Biochemist: The target is an N-acetyltransferase from Rhodospirillales.

Target sequence: MILWAEDENEAAKVAQWAALRIPHVSSFGPCQAAAVERHGRTAAVVVFHDWQDVGRSLQVSIAAETPLWASRATLAGLLRYAFVRAGAEVLWSAMPSDNVRAIKFNTGIGFKREAVLRRRFGPKRHAVITSMTRQEWQRSQWGNA

Starting minibinder sequence: MSEEAYEEALRIAKDFLENPEITFEEYARQIRAIAERQGITDPREQREIMWALVLQALREARER

Structure prediction before any mutation:
């Protein structure tokens, strides 16, 4: 089940849960945030942030309590928010290069590896950048759900 | 944490969630006071409690 923040104030407060779990982030700036619930407990917080009008690009950041935080329906709903409700042409994420499970999760749901940003998360901690375009989403299992 | 302390803390978290004028510092002070009365003095554990309560308040707000 996805519990969406309903205004800017709620989004900032919900997103702070994720910021506490992502050591290189103190805040996300303007954002939309959702708590993902499983079995009556928060399994993850998902934050959509860093919207840029010209390219219609949107960043997603996720803090999860468990690797199994999302059902297929949850993933479909989150991606539909990004590509339909927000209207993104590209959805992208950055995760530490040593976080192999997160990288594999993103590529497994259809994100493509784009780049490595050196020192994005500290002196010896790089970021792997992954992305999904709106066209890739439309052709995927998620666009047909 | 006792049931009574939890219910008090949850009410405070609901007020914080709903009211943009309540600062995090004010919220944190109130939750820390409750946690310390319950013997929870580790700052990391206190912060985890603060944000777990915000998410529970969100859950309950959507159920109404």

Structural biologist: Every structure and binding outcome here is a prediction from a modelled interface, not a measurement.

Biochemist: The binder's Leu17, in its first helix, rests against target Glu10 and makes a backbone hydrogen bond to Asn9. How does Leu17Phe affect the favourability of binding?

Structural biologist: It goes up greatly in the prediction, and this variant becomes the baseline. Phenylalanine keeps the same partners, although the salt bridge from binder Glu48 to target Arg21 disappears. The contacts don't explain the gain, but a flat, nonpolar ring may fit this surface more snugly.

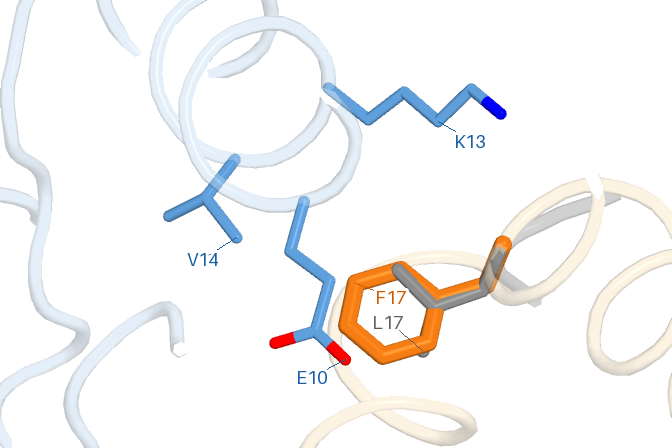
Leu17Phe beside target Glu10, Lys13 and Val14, with the old side chain gray, the new one orange and the target's residues blue. Throughout, dashed lines are the polar contacts of just the one model drawn; only those that persist from model to model count as bonds in the text.

Biochemist: Binder Val54, in the third helix, lies against target Lys13. Can I order Val54Ile without worrying about losing binding?

Structural biologist: No, predicted binding drops sharply. Isoleucine only grazes Lys13, and binder Trp51 loses its contact with that lysine. The extra methyl group probably disturbs a close fit around the lysine's hydrocarbon stem.

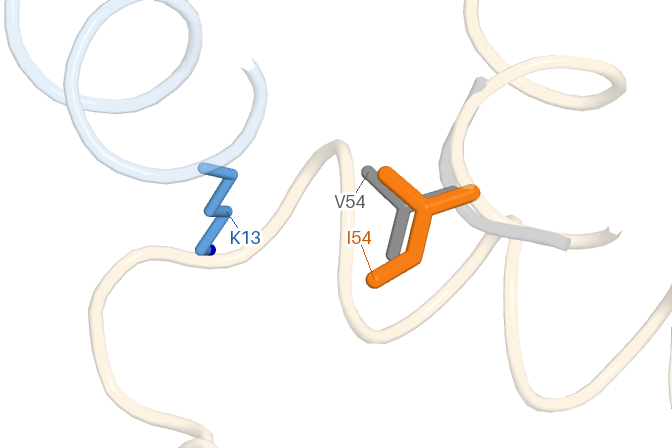
Val54Ile beside target Lys13.

Biochemist: Further along that helix, binder Leu58 touches Leu3 in a target strand. Does the Leu58Met variant lose affinity?

Structural biologist: Yes, it is predicted to lose a great deal. Methionine reaches target Trp4 and Val14 as well as Leu3, so the contacts alone don't account for this. Perhaps the longer, flexible chain fits less comfortably than compact leucine.

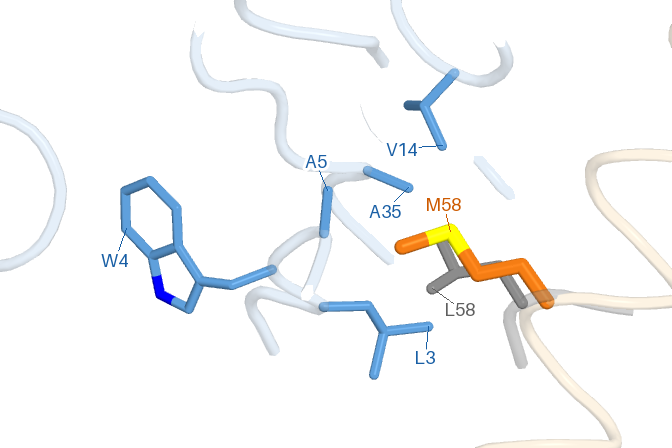
Leu58Met among target Leu3, Trp4, Ala5, Val14 and Ala35.

Biochemist: Back to the binder's Val54, against target Lys13. True or false: relative to the baseline, Val54Ser would favour binding.

Structural biologist: False; it is expected to disfavour binding strongly, and the binder has no reliable placement on the target. Small, polar serine presumably gives up valine's nonpolar contact. Taken with isoleucine, this suggests that both size and hydrophobicity matter here.

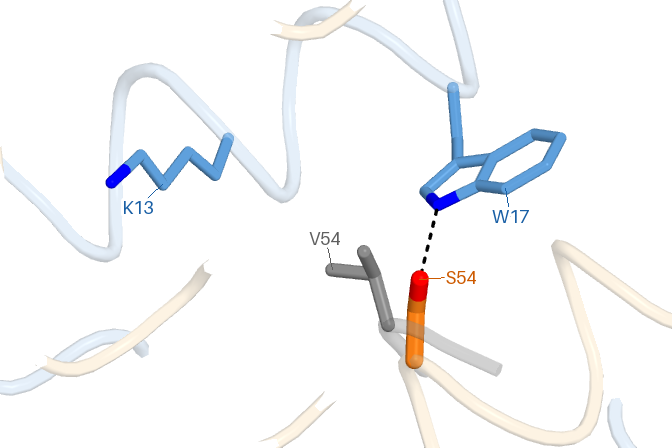
Val54Ser with target Lys13 and Trp17.

Biochemist: Binder Leu55, also in the third helix, nestles among target Val14, Trp17, Thr42 and Val45. What does Leu55Gln do to the favourability of binding?

Structural biologist: Computed favourability falls steeply, and the bound arrangement becomes too uncertain to read contacts from. This largely nonpolar patch spans a target helix and strands, and it would likely offer an amide little in return for shedding water.

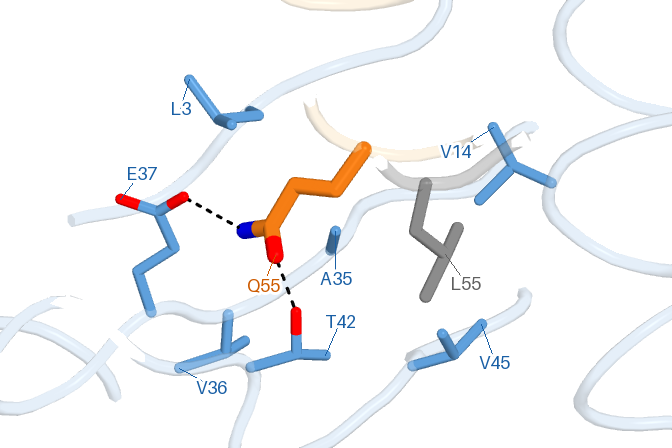
Leu55Gln with target Leu3, Val14, Ala35, Val36, Glu37, Thr42 and Val45.

Biochemist: Glu18, in the binder's first helix, just brushes target Asn9. Can I order Glu18Ser without risking binding?

Structural biologist: Yes, binding is predicted to improve, and the substitution joins Leu17Phe in the baseline. Serine also only skims Asn9, so no new contact explains it. Removing a negative charge near the target's acidic Glu6 and Glu10 might help.

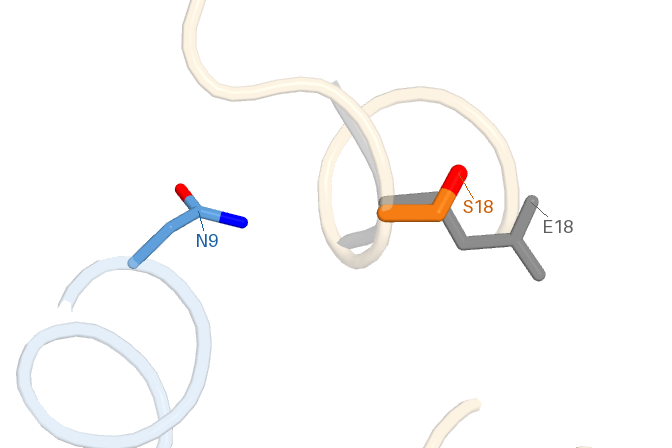
Glu18Ser beside target Asn9.

Biochemist: Binder Arg47, in the third helix, makes only glancing contact with target Leu20. Does Arg47Leu cost affinity?

Structural biologist: No, it gains predicted affinity and is carried forward too. The new leucine settles against Leu20, while binder Trp51 loses its contact there. A nonpolar side chain plausibly covers this hydrophobic spot on the target helix better than charged arginine does.

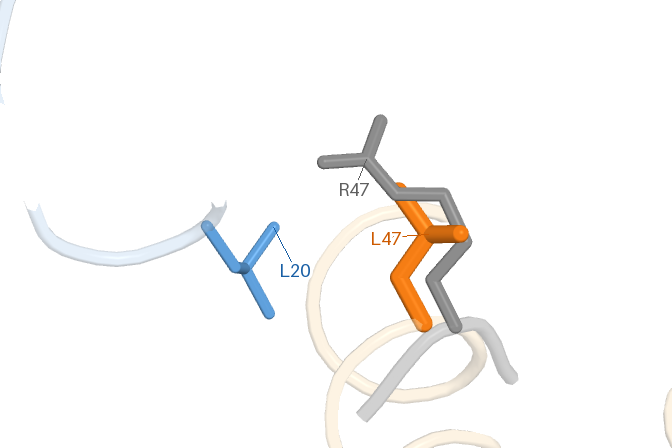
Arg47Leu beside target Leu20.

Biochemist: Binder Leu58 still leans on target Leu3. True or false: Leu58Tyr would favour binding over the baseline.

Structural biologist: False; modelled binding is much weaker. Tyrosine hydrogen-bonds to the backbone of target Leu3, Trp4 and Ala5, and touches Leu3, Trp4, Val14 and Ala35. Binder Phe17 picks up target Lys13, but binder Leu55 loses Val14. As with methionine, a longer reach doesn't pay, possibly because it unsettles the surrounding fit.

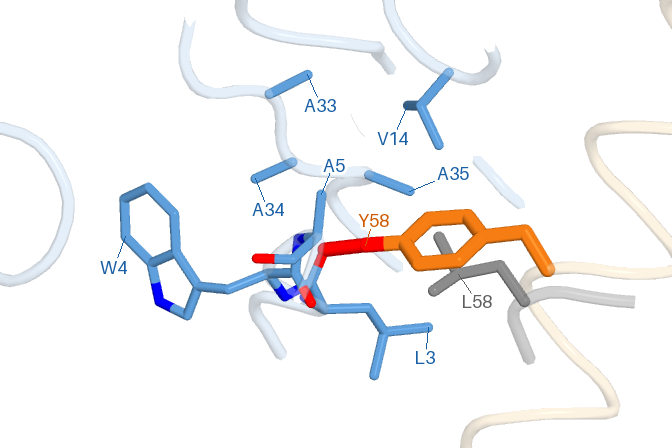
Leu58Tyr among target Leu3, Trp4, Ala5, Val14, Ala33, Ala34 and Ala35.

Biochemist: Next door, binder Arg59 lies against target Leu3 and Glu37, forming a salt bridge with Glu37 and a hydrogen bond with Thr42. How is the favourability of binding affected by Arg59Asp?

Structural biologist: It is essentially unaffected in the prediction, and the baseline keeps arginine. Aspartate still touches Leu3 and Glu37, but loses both polar interactions and puts a like charge near Glu37. The contacts would suggest a loss; perhaps water screens the charges here.

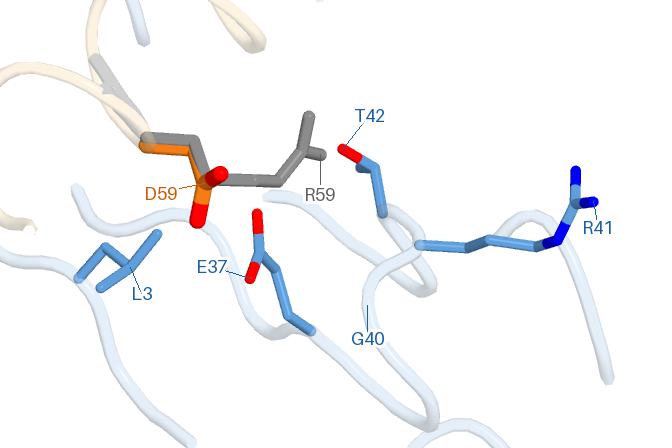
Arg59Asp with target Leu3, Glu37, Gly40, Arg41 and Thr42.

Biochemist: The binder's Phe17 sits against target Glu10, with its backbone bonded to Asn9. Can I order Phe17Gln and expect binding to survive?

Structural biologist: No, predicted binding drops heavily, with no dependable docking arrangement. Glutamine has the same backbone to offer Asn9, so the likely problem is trading a nonpolar surface for a flexible, polar side chain.

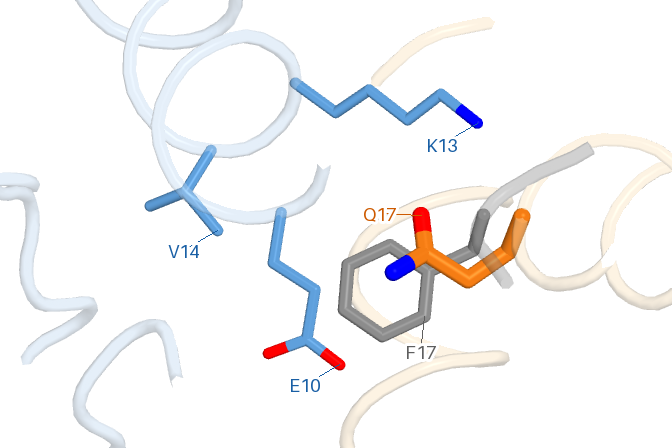
Phe17Gln with target Glu10, Lys13 and Val14.

Biochemist: Binder Leu55 still contacts target Val14, Trp17, Thr42 and Val45. With Ser18 and Leu47 now in the binder, does Leu55Gln lose affinity?

Structural biologist: Yes, the computed loss is again large. This time the contacts can be read: glutamine touches target Trp17 and hydrogen-bonds to Thr42, but leaves both valines, and binder Leu47 parts from target Leu20. The hydrogen bond apparently cannot replace the hydrophobic contact.

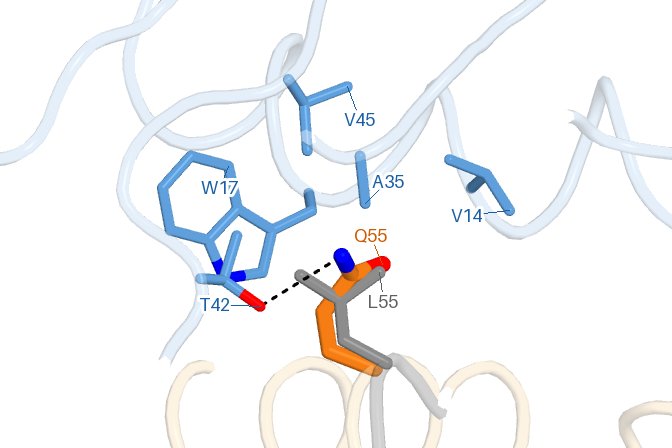
Leu55Gln on the updated baseline, with target Val14, Trp17, Ala35, Thr42 and Val45.

Biochemist: Consider binder Phe17 again, with its ring on target Glu10 and its backbone bond to Asn9. True or false: Phe17Tyr would favour binding.

Structural biologist: False; it is predicted to disfavour binding, though less severely than glutamine. Tyrosine keeps those contacts, adds a hydrogen bond to Glu10 and reaches target Val14. Taking its hydroxyl out of water may cost more than the new bond returns.

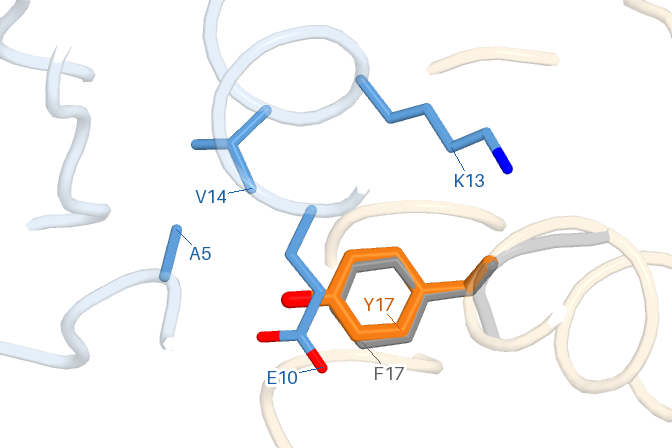
Phe17Tyr with target Ala5, Glu10, Lys13 and Val14.

Biochemist: Its neighbour, binder Phe16, lies along target Lys13 and hydrogen-bonds to it through the backbone. What happens to the favourability of binding with Phe16Trp?

Structural biologist: It goes down substantially in the model. Tryptophan keeps both interactions, but others rearrange: binder Phe17 gains target Lys13 and Val14, binder Trp51 regains target Leu20, and binder Leu55 loses Val14. The larger ring may nudge the helices out of their best fit.

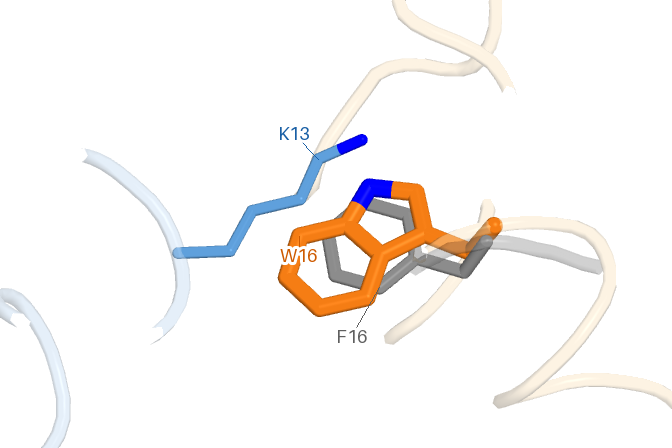
Phe16Trp beside target Lys13.

Biochemist: Near the end of the third helix, binder Arg62 touches target Leu3 and Glu6, hydrogen-bonds to the Trp4 backbone and forms salt bridges with Glu6 and Glu10. Can I order Arg62Glu without worrying about binding?

Structural biologist: No, binding is expected to fall dramatically. The glutamate finds no lasting partner, and the binder shifts on the target. It is probably repelled by the acidic residues that held arginine. Unlike position 59, this site appears to depend on charge.

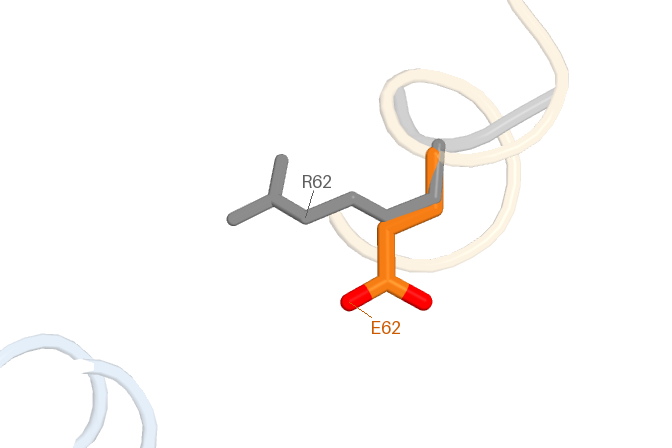
Arg62Glu, with the old binder laid onto the new pose and no target residue close enough to be drawn.

Biochemist: In the baseline, binder Phe17 still has its contact with target Glu10 and its backbone bond to Asn9. Does the Phe17Trp variant lose affinity?

Structural biologist: Yes, predicted affinity is far lower. Tryptophan spreads over target Glu10, Lys13 and Val14, but the Asn9 bond goes. Binder Asn19 loses its backbone bond to Lys13, binder Pro20 leaves Asn9, and binder Val54 leaves Lys13. The bulkier ring seems to pry its neighbours away.

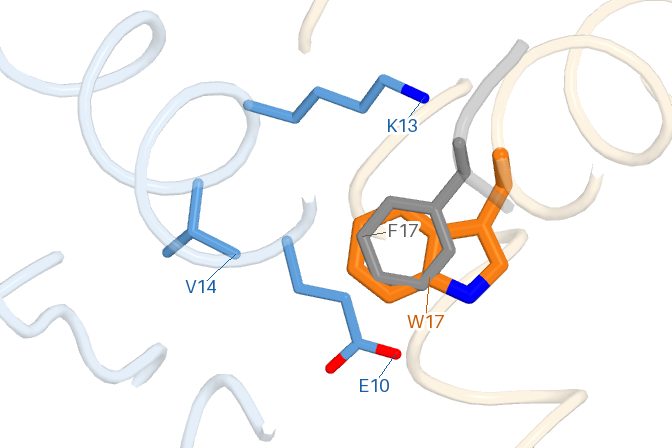
Phe17Trp with target Glu10, Lys13 and Val14.

Biochemist: Binder Arg44, early in the third helix, touches target Leu20 and hydrogen-bonds to its backbone. True or false: Arg44His would favour binding.

Structural biologist: False; predicted binding is about the same, and arginine stays. Histidine makes no persistent contact with the target, which suggests that the arginine's interactions add little.

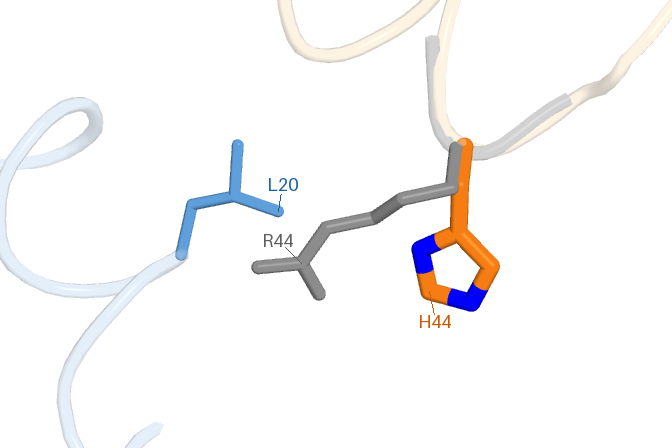
Arg44His with target Leu20.

Biochemist: Returning to binder Leu55, among target Val14, Trp17, Thr42 and Val45, how does Leu55Lys affect the favourability of binding?

Structural biologist: It goes down a long way in the prediction. Lysine retains only Thr42. Binder Trp51 trades target Lys13 and Gln16 for Val45, binder Leu47 loses target Leu20, and binder Phe24 picks up Gln16. As with glutamine, a polar tip seems ill suited to this hydrophobic patch.

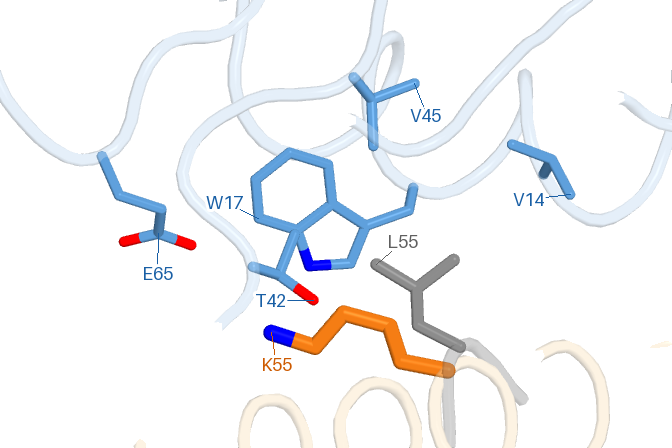
Leu55Lys with target Val14, Trp17, Thr42, Val45 and Glu65.

Biochemist: Which design comes out best overall?

Structural biologist: The one carrying Leu17Phe+Glu18Ser+Arg47Leu. It is predicted to bind far better than the starting design, with a confidently modelled interface.

Final binder sequence: MSEEAYEEALRIAKDFFSNPEITFEEYARQIRAIAERQGITDPREQLEIMWALVLQALREARER

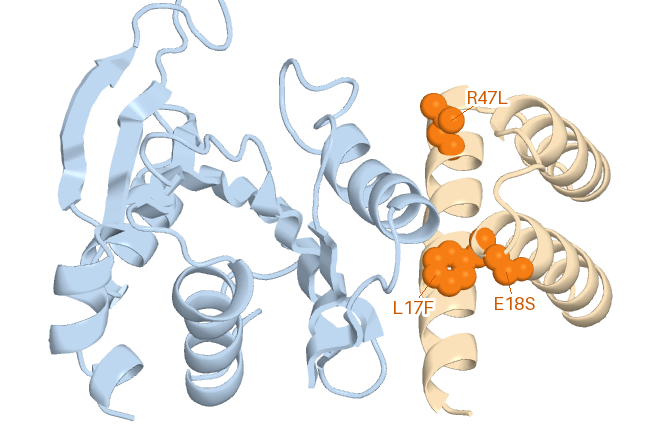
The whole final complex, with the target pale blue, the binder pale orange and the side chains that differ from the start as orange spheres.

Biochemist: So what does this target want from a binder?

Structural biologist: The predictions favour closely fitted nonpolar side chains along the target helix from Asn9 to Leu20 and the adjoining strands. From the binder's first helix, they favour phenylalanine at 16 against Lys13 and at 17 against Glu10, with serine over glutamate at 18. From its third helix, they favour leucine at 47 against Leu20, valine at 54 against Lys13, leucine at 55 in the patch around Val14 and Trp17, and leucine at 58 against Leu3. Binder Trp51 also contacts the target helix, but no variant tests it.

The charge that appears to matter most is binder Arg62, facing target Glu6 and Glu10, whereas binder positions 44 and 59 each tolerate the substitution tried. The predictions argue against an acid at binder position 62, polar side chains at 17, 54 and 55, and larger or longer replacements for the favoured residues at 16, 17, 54 and 58, even when these add contacts or hydrogen bonds.